# An antibody Fv against a bacterial MoaD/ThiS family protein

The target was a bacterial member of the MoaD/ThiS family of small sulfur-carrier proteins. Its site comprised a strand, parts of two helices and the adjoining loops.

Target sequence: MKVEVSLYGSLARYLPEGTQGRTVVLDCPDGATVEQVIDQLGIPKPYPTMLLVNGIHADPDTPLNEGDPLALFPPLAGGYNGVPMPKTADCDE

Starting Fv: VH: QVQLVQSGAEVKKPGASVKVSCKAFGYTNPFYAIHWVRQAPGQGLEWVGWISINNGIRRYAQKFQGRVTMTRDTSISTAYMELSRLRSDDTAVYYCARWDFSLNIWALDYWGQGTMVTVSS VL: DIQMTQSPSSVSASVGDRVTIACQASQSISIYLNWYQQRPGKAPQLLIYKASNLFSGVPSRFSGSGSGTDFTLTINSLQPEDFATYYCQQLYVEQPTFGGGTKLEIK

This is the structural model for those sequences.
Amino acid sequence: MKVEVSLYGSLARYLPEGTQGRTVVLDCPDGATVEQVIDQLGIPKPYPTMLLVNGIHADPDTPLNEGDPLALFPPLAGGYNGVPMPKTADCDE
Amino acid sequence: QVQLVQSGAEVKKPGASVKVSCKAFGYTNPFYAIHWVRQAPGQGLEWVGWISINNGIRRYAQKFQGRVTMTRDTSISTAYMELSRLRSDDTAVYYCARWDFSLNIWALDYWGQGTMVTVSS
Amino acid sequence: DIQMTQSPSSVSASVGDRVTIACQASQSISIYLNWYQQRPGKAPQLLIYKASNLFSGVPSRFSGSGSGTDFTLTINSLQPEDFATYYCQQLYVEQPTFGGGTKLEIK
């Protein structure tokens, strides 16, 4: 199945080479969960705290369907890799 | 049964490049990554990087960034690792190993037989 | 990156003995710790995944435990085929890393 993944802020570093913008379409096993898609991008644990499927907050074990849009956002403070997120400067780049 | 078969031993001079292949047999789906792990003589295991077969996503260990390139040819179920600007401390057995995204194991479940790469002047 | 420290670096034991091998991570890796066996001249083989799960076909005399930073591999009633080198490995962060290995030798 195909899943559309959008990576925001500092997570954009995990986009595959040659990606234009912040969105990539991934080929995934049928019934793949959010965490299995995150793992295929090589994003380290712990997973990002804001995970949106169809604009709705989801858990890492949430199953995905064909064409589902998945959006991942970095944490607001004390990131999942331990890097604090400044509130004003990084969001506009 | 799943099996990974690697190309044969290589002898190289310092400054050269080497390209090692890893062909998969018995696979029914493309939803896996191939990790490359090396072992210098008498030493432990060192991760080099991985490439996903389904999406071609690549991640390299920082130590090898700029010297390693991983590619794949999905039509023949084969992954490749190329290491450039070889030096004597690159002498090692290079293994490929599978990480299957669909199995929820988070481990390297099947390994190739290894490829000895010798770098000598 | 996360450093994995194994102890002991080697151990001598007899067939039928119980052996415990330790692995320590430099930071928490939750349960994402794997164990591999490497017999002389062979490729590594998966034994234990996610700290405590036996991989298919692995004898029940092998067991793993731990979480966070401290993990153990235990082999109950050693068999002749168990004399090998054992590696722990984290697959938690972007760059997987291996422990230094523990060589299990015949006494």

Numbering runs sequentially along each chain and follows no antibody scheme. Binder residues are marked heavy or light, and all others belong to the target. Every structure described here, like every gain, loss or neutral effect, was estimated by computation and not measured.

A helix bearing E35, Q36, D39 and Q40 crossed the site, flanked by D27, C28 and P29 on one side and P44 and K45 on the other, with R13 and Y14 nearby. Each mutant was built on the best design so far, the incumbent, and compared with it.

## The loops around D39 and K45

The first mutant combined heavy L103T with light Y92E. Heavy L103, in CDR-H3, had no lasting contact with the target, while light Y92, in CDR-L3, lay against K45 and shared a backbone hydrogen bond with it. The pair was predicted to be beneficial and was kept. Heavy T103 grazed Q36, light E92 stayed against K45 without the backbone bond, and heavy W99 and heavy S102 gained hydrogen bonds to D39 and Q36, respectively. An acid near the lysine may have helped, although the two replacements were not tested apart.

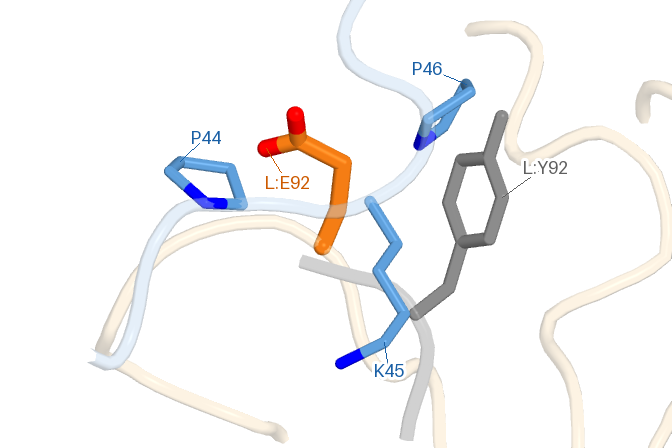
Light Y92E beside P44, K45 and P46, with the old side chain gray, the new one orange and target residues blue. The close-ups each come from a single predicted structure, whose polar contacts are dashed; only those that persist from model to model count as bonds in the text.

Heavy W99Y replaced a CDR-H3 tryptophan that rested on D39 and hydrogen-bonded to it. This mutant was superior by the score and became the incumbent. The tyrosine only brushed D39 and K45, but heavy W106 now hydrogen-bonded to D39, and light E92 formed both a salt bridge and a backbone bond with K45. The smaller ring may have let its neighbours settle more favorably.

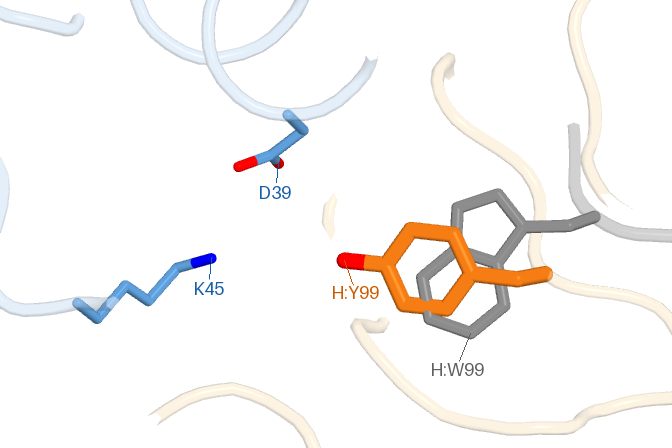
Heavy W99Y with D39 and K45.

Heavy R59K and heavy N104D altered two tenuous contacts, those of the CDR-H2 arginine with Y14 and G42 and of the CDR-H3 asparagine with E35 and Q36. The mutant came out far behind in the prediction. It could not be placed reliably on the target, so its contacts were unknown. Repulsion between the new aspartate and E35 was one possible cause, and loss of the arginine another.

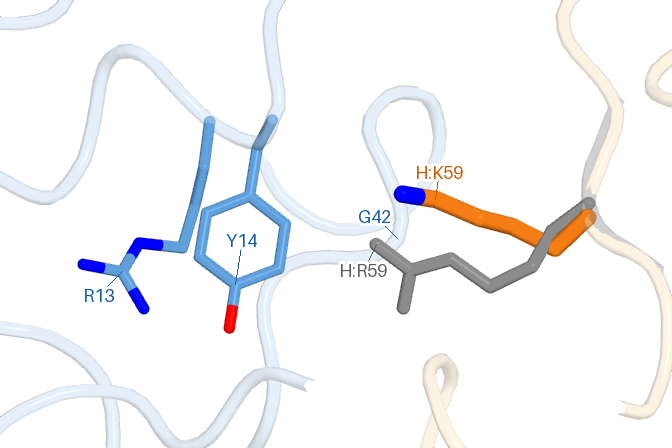
Heavy R59K laid onto the incumbent's pose, near R13, Y14 and G42.

Heavy W106K put a lysine where a CDR-H3 tryptophan had hydrogen-bonded to D39 and leaned on K45. It was predicted to impair binding. The lysine formed salt bridges with E35 and D39 but also brought its positive charge close to K45. That repulsion, along with the loss of the broad ring, probably outweighed the new ion pairs.

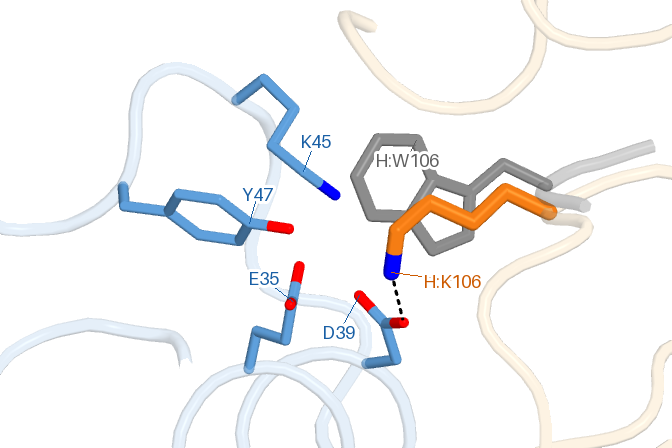
Heavy W106K among E35, D39, K45 and Y47.

Light V93S changed a CDR-L3 valine that skimmed P44 and K45. The replacement was predicted to be neutral, and the incumbent stood. The serine retained only a faint contact with P44, while polar contacts elsewhere were both gained and lost. Little seemed to depend on this side chain.

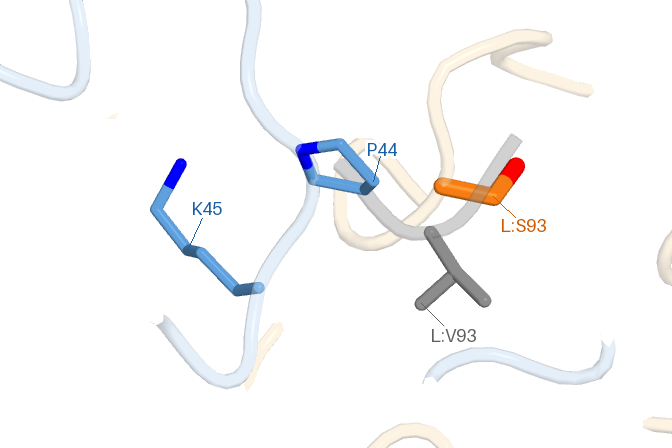
Light V93S next to P44 and K45.

## The aromatic residues facing the strand and helix

Heavy F101Q was paired with light E92Q. The CDR-H3 phenylalanine had covered D39 and Q40, and the glutamate had held K45 through both backbone and side chain, though it sat near the like charge of D39. The pair was predicted to be severely damaging, and no dependable complex emerged. Giving up a ring on the helix and a salt bridge together could have accounted for this, in unknown shares.

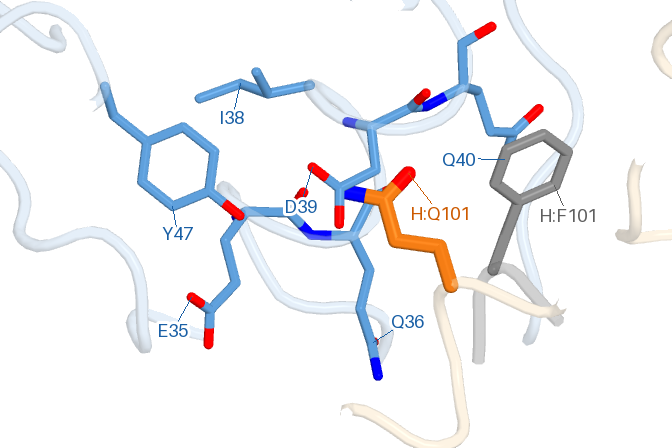
Heavy F101Q laid onto the incumbent's pose, with E35, Q36, D39 and Q40.

Heavy F31Y, heavy W50L and heavy F101H changed three aromatic residues at once. Heavy F31, in CDR-H1, had lain across D27, C28 and P29, heavy W50, in CDR-H2, against G42, and heavy F101 over D39 and Q40. The mutant was far inferior by the score. The tyrosine and histidine preserved those contacts and added hydrogen bonds to the C28 backbone and D39, respectively, but the leucine lost touch with G42. Uncovering the glycine or burying polar groups may have cost more than the new bonds returned.

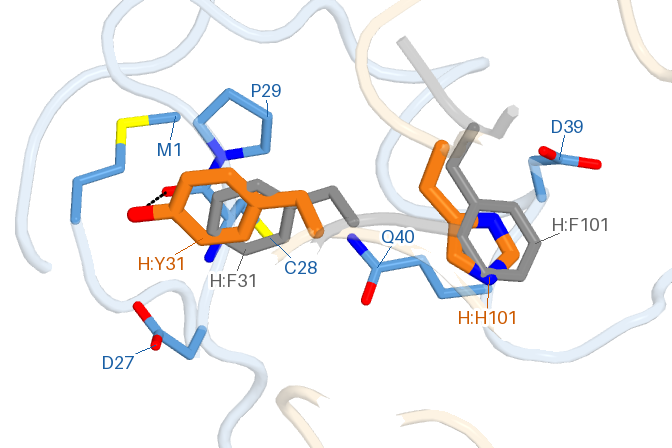
Heavy F31Y and heavy F101H with D27, C28, P29, D39 and Q40.

Heavy F31H changed the ring on D27, C28 and P29, and was accompanied by light E94P, at a CDR-L3 position then without a stable contact. This combination came out behind in the prediction. The histidine touched the same residues and the proline made no lasting contact, but light E92 lost its backbone bond to K45 and heavy W106 its bond to D39. Either a more polar ring or a stiffened light-chain loop could have been responsible.

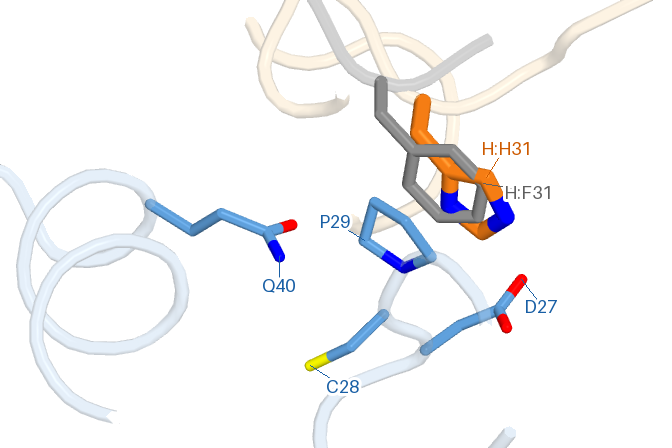
Heavy F31H beside D27, C28, P29 and Q40.

Heavy Y99E and heavy W106Y both addressed D39 and K45, which the old tyrosine had brushed and the old tryptophan had engaged more firmly. Together they were predicted to be strongly deleterious. The mutant had no trustworthy placement, although a carboxylate introduced near D39 suggested charge repulsion.

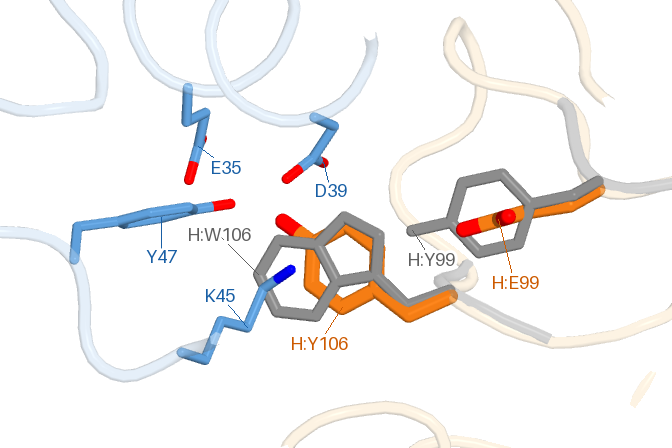
Heavy W106Y and heavy Y99E laid onto the incumbent's pose, with E35, D39, K45 and Y47.

Heavy W106Y was then combined with heavy I53P. The tryptophan had contacted D39 and K45, whereas the CDR-H2 isoleucine had no persistent partner. This pair was predicted to be tolerated, about level with the incumbent, and was not adopted. Heavy Y106 rested on D39 and hydrogen-bonded to E35. The proline stayed clear of the target, while neighbouring heavy N54 lost its bonds to D27 and Q40. Since tyrosine appeared acceptable at heavy 106, heavy Y99E became the likelier cause of the preceding loss.

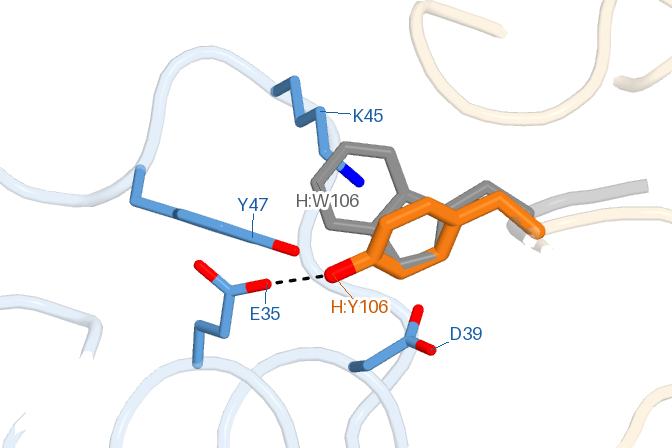
Heavy W106Y among E35, D39, K45 and Y47.

Heavy F31L, made alone, exchanged the ring spanning D27, C28 and P29 for a branched aliphatic group. It was predicted to impair binding greatly. The leucine reached C28 and P29 but not D27, and heavy N54 lost its bond to the D27 backbone. Hydrophobicity alone was apparently insufficient on a stretch that suited a broad, flat ring.

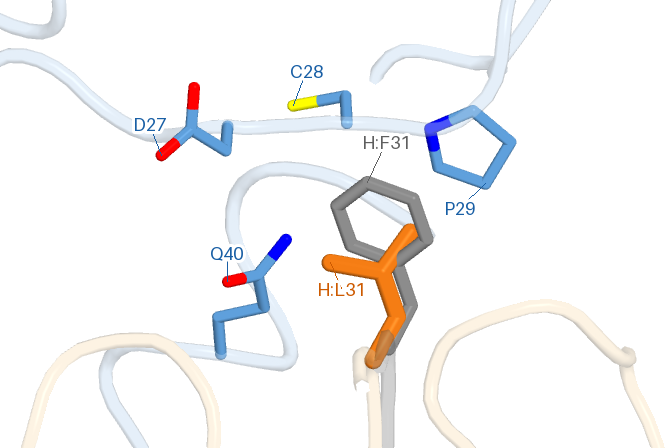
Heavy F31L with D27, C28, P29 and Q40.

Heavy Y99R and light Y32W replaced two tyrosines, the first in glancing contact with D39 and K45 and the second, in CDR-L1, resting on K45. The mutant came out far behind in the prediction. Yet the arginine formed a salt bridge with D39 and the tryptophan remained on K45, so the contacts did not explain the loss.

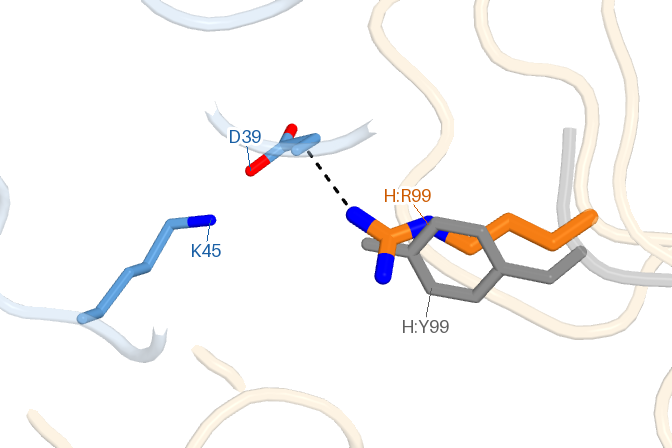
Heavy Y99R near D39 and K45.

Heavy Y99D, heavy W106S and light E92Y changed three residues gathered around D39 and K45, including the tryptophan bonded to the former and the glutamate paired with the latter. The set was predicted to be highly damaging. The aspartate made no sustained contact and the serine only grazed the target. The tyrosine kept the backbone bond and lay on K45 and P46, without a salt bridge. Removing two rings from CDR-H3 while adding an acid near D39 was a plausible cause.

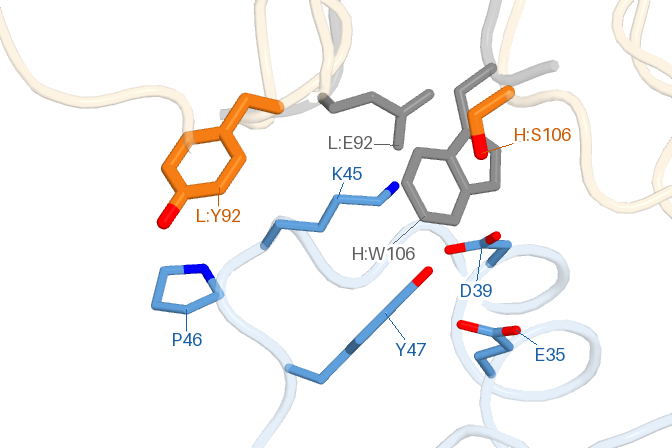
Light E92Y and heavy W106S with E35, D39, K45, P46 and Y47.

## The flanks of the site, from P29 to R13

Heavy F101V, heavy S102N and light E94D were introduced together. The phenylalanine had covered D39 and Q40, the serine's backbone had bonded to Q36, and the glutamate had lacked a regular partner. This mutant was greatly inferior by the score and gave no reliable structure of the complex. Loss of the heavy F101 ring was again a suspect, though it was not isolated.

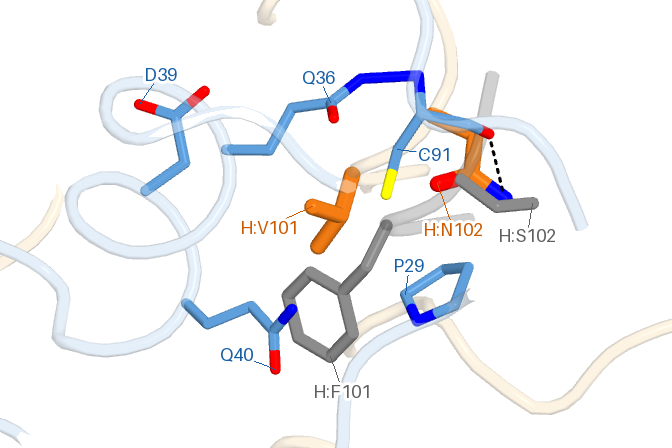
Heavy F101V and heavy S102N laid onto the incumbent's pose, near P29, Q36, D39 and Q40.

Another mutant joined heavy S102L, light E92I and light V93S. Heavy S102 had made its backbone bond to Q36, light E92 had paired with K45 while lying near D39, and light V93 had skimmed P44 and K45. The combination was predicted to be advantageous, and all three replacements were carried forward. The leucine kept the Q36 bond and added contact with P29. The isoleucine gave up the salt bridge but retained the packing and backbone bond with K45. Heavy Y99 gained a hydrogen bond to K45, and light E94 a salt bridge with R13. Because light V93S alone had been neutral, the gain more likely arose from covering P29, removing an acid near D39, or both.

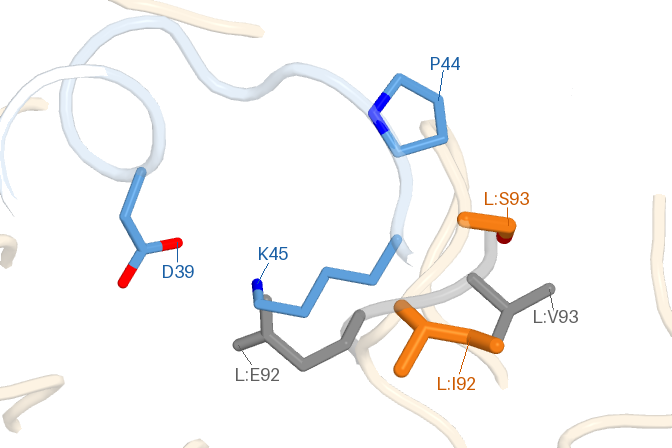
Light E92I and light V93S beside D39, P44 and K45.

Heavy Y99Q and light E94Y were made on this new incumbent. In it, heavy Y99 hydrogen-bonded to D39 and K45, while light E94 paired with R13, bonded to Y14 and lay against Y14 and P44. The replacements were predicted to be severely deleterious. No credible binding arrangement was obtained, perhaps because two polar networks had been disturbed at once.

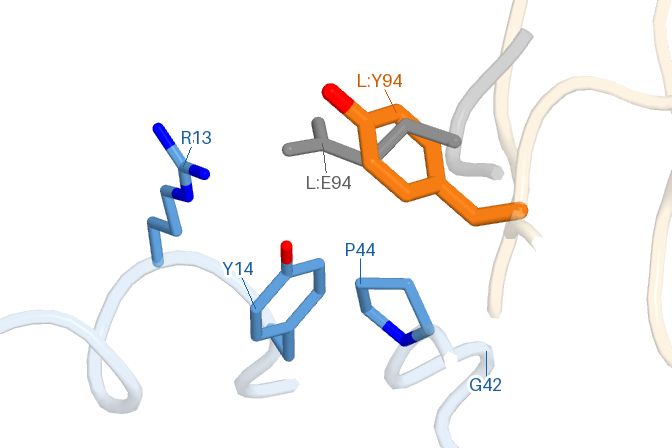
Light E94Y with R13, Y14, G42 and P44.

Heavy L102F and heavy N104Y placed two rings in CDR-H3, where the leucine had contacted P29 and Q36 and the asparagine had scarcely reached Q36. The mutant came out ahead in the prediction and became the incumbent. Heavy F102 spread over C28, P29, A32, Q36 and Q40 with its backbone bond intact. Heavy Y104 lay along E35 and Q36 and hydrogen-bonded to T33 and E35. Both may have contributed, one by filling the space between strand and helix and the other by covering the start of the helix.

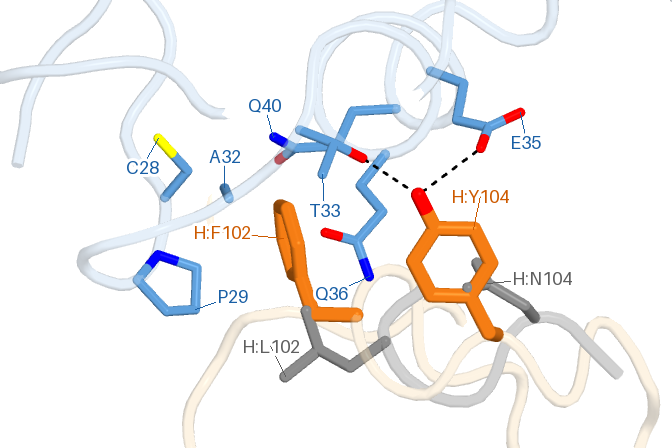
Heavy L102F and heavy N104Y with C28, P29, A32, T33, E35, Q36 and Q40.

Heavy F101R and heavy Y104W replaced the phenylalanine over D39 and Q40 and the tyrosine bonded to T33 and E35. A large impairment of binding was predicted, and the Fv could not be positioned with confidence. The arginine may have been a poor substitute for a nonpolar ring despite the nearby acid, and the tryptophan lacked the tyrosine's hydroxyl.

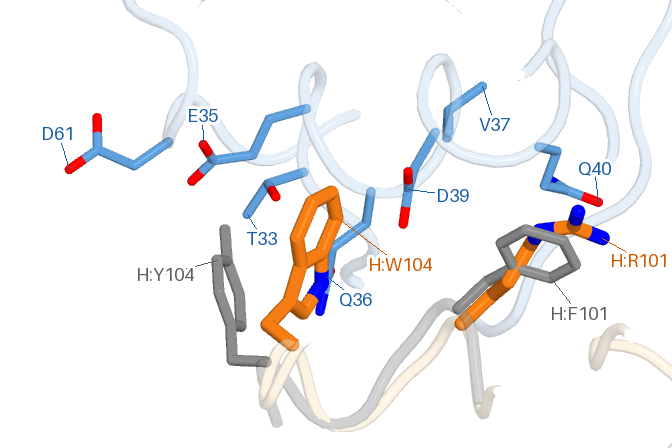
Heavy Y104W and heavy F101R laid onto the incumbent's pose, near T33, E35, Q36, D39 and Q40.

## The interface as a whole

The best design was the incumbent established by heavy L102F and heavy N104Y. Relative to the start it carried heavy W99Y, S102F, L103T and N104Y, together with light Y92I and V93S. It was far superior to the start by the score, and its interface was predicted with confidence.

Final Fv: VH: QVQLVQSGAEVKKPGASVKVSCKAFGYTNPFYAIHWVRQAPGQGLEWVGWISINNGIRRYAQKFQGRVTMTRDTSISTAYMELSRLRSDDTAVYYCARYDFFTYIWALDYWGQGTMVTVSS VL: DIQMTQSPSSVSASVGDRVTIACQASQSISIYLNWYQQRPGKAPQLLIYKASNLFSGVPSRFSGSGSGTDFTLTINSLQPEDFATYYCQQLISEQPTFGGGTKLEIK

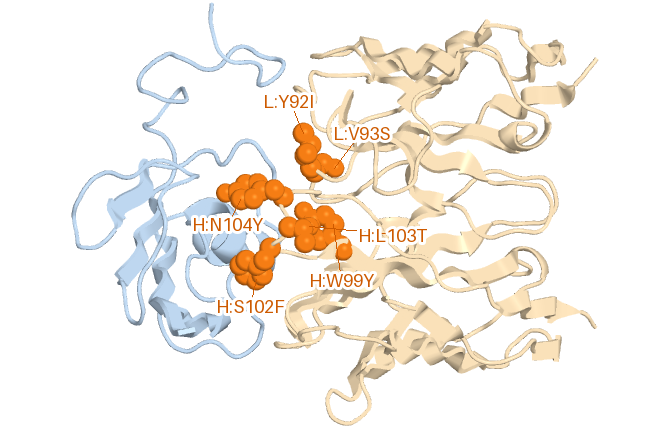
The final complex, with the target pale blue, the binder pale orange and side chains that differ from the start as orange spheres.

The predictions favored aromatic cover over the target's strand and helix. This meant phenylalanine at heavy 31 on D27 to P29, at heavy 101 on D39 and Q40, and at heavy 102 between P29 and Q36. Rings able to donate hydrogen bonds suited the acids, with tyrosine at heavy 99 for D39 and at heavy 104 for E35. Heavy 106 accepted tryptophan or, apparently, tyrosine, and heavy W50 covered G42. On the light chain, position 92 supplied packing and a backbone bond to K45 without needing a charge, light Y32 flanked the same lysine, and light E94 met R13 and Y14.

The predictions disfavored leucine at heavy 31 and lysine at heavy 106, each tested alone. They also went against every mutant that replaced heavy F101 or put a nonaromatic residue at heavy 99, although those always carried other replacements. Charged as this site was, added salt bridges did not ensure a predicted gain, and the better designs met its acidic helix mainly with uncharged, well-fitted rings.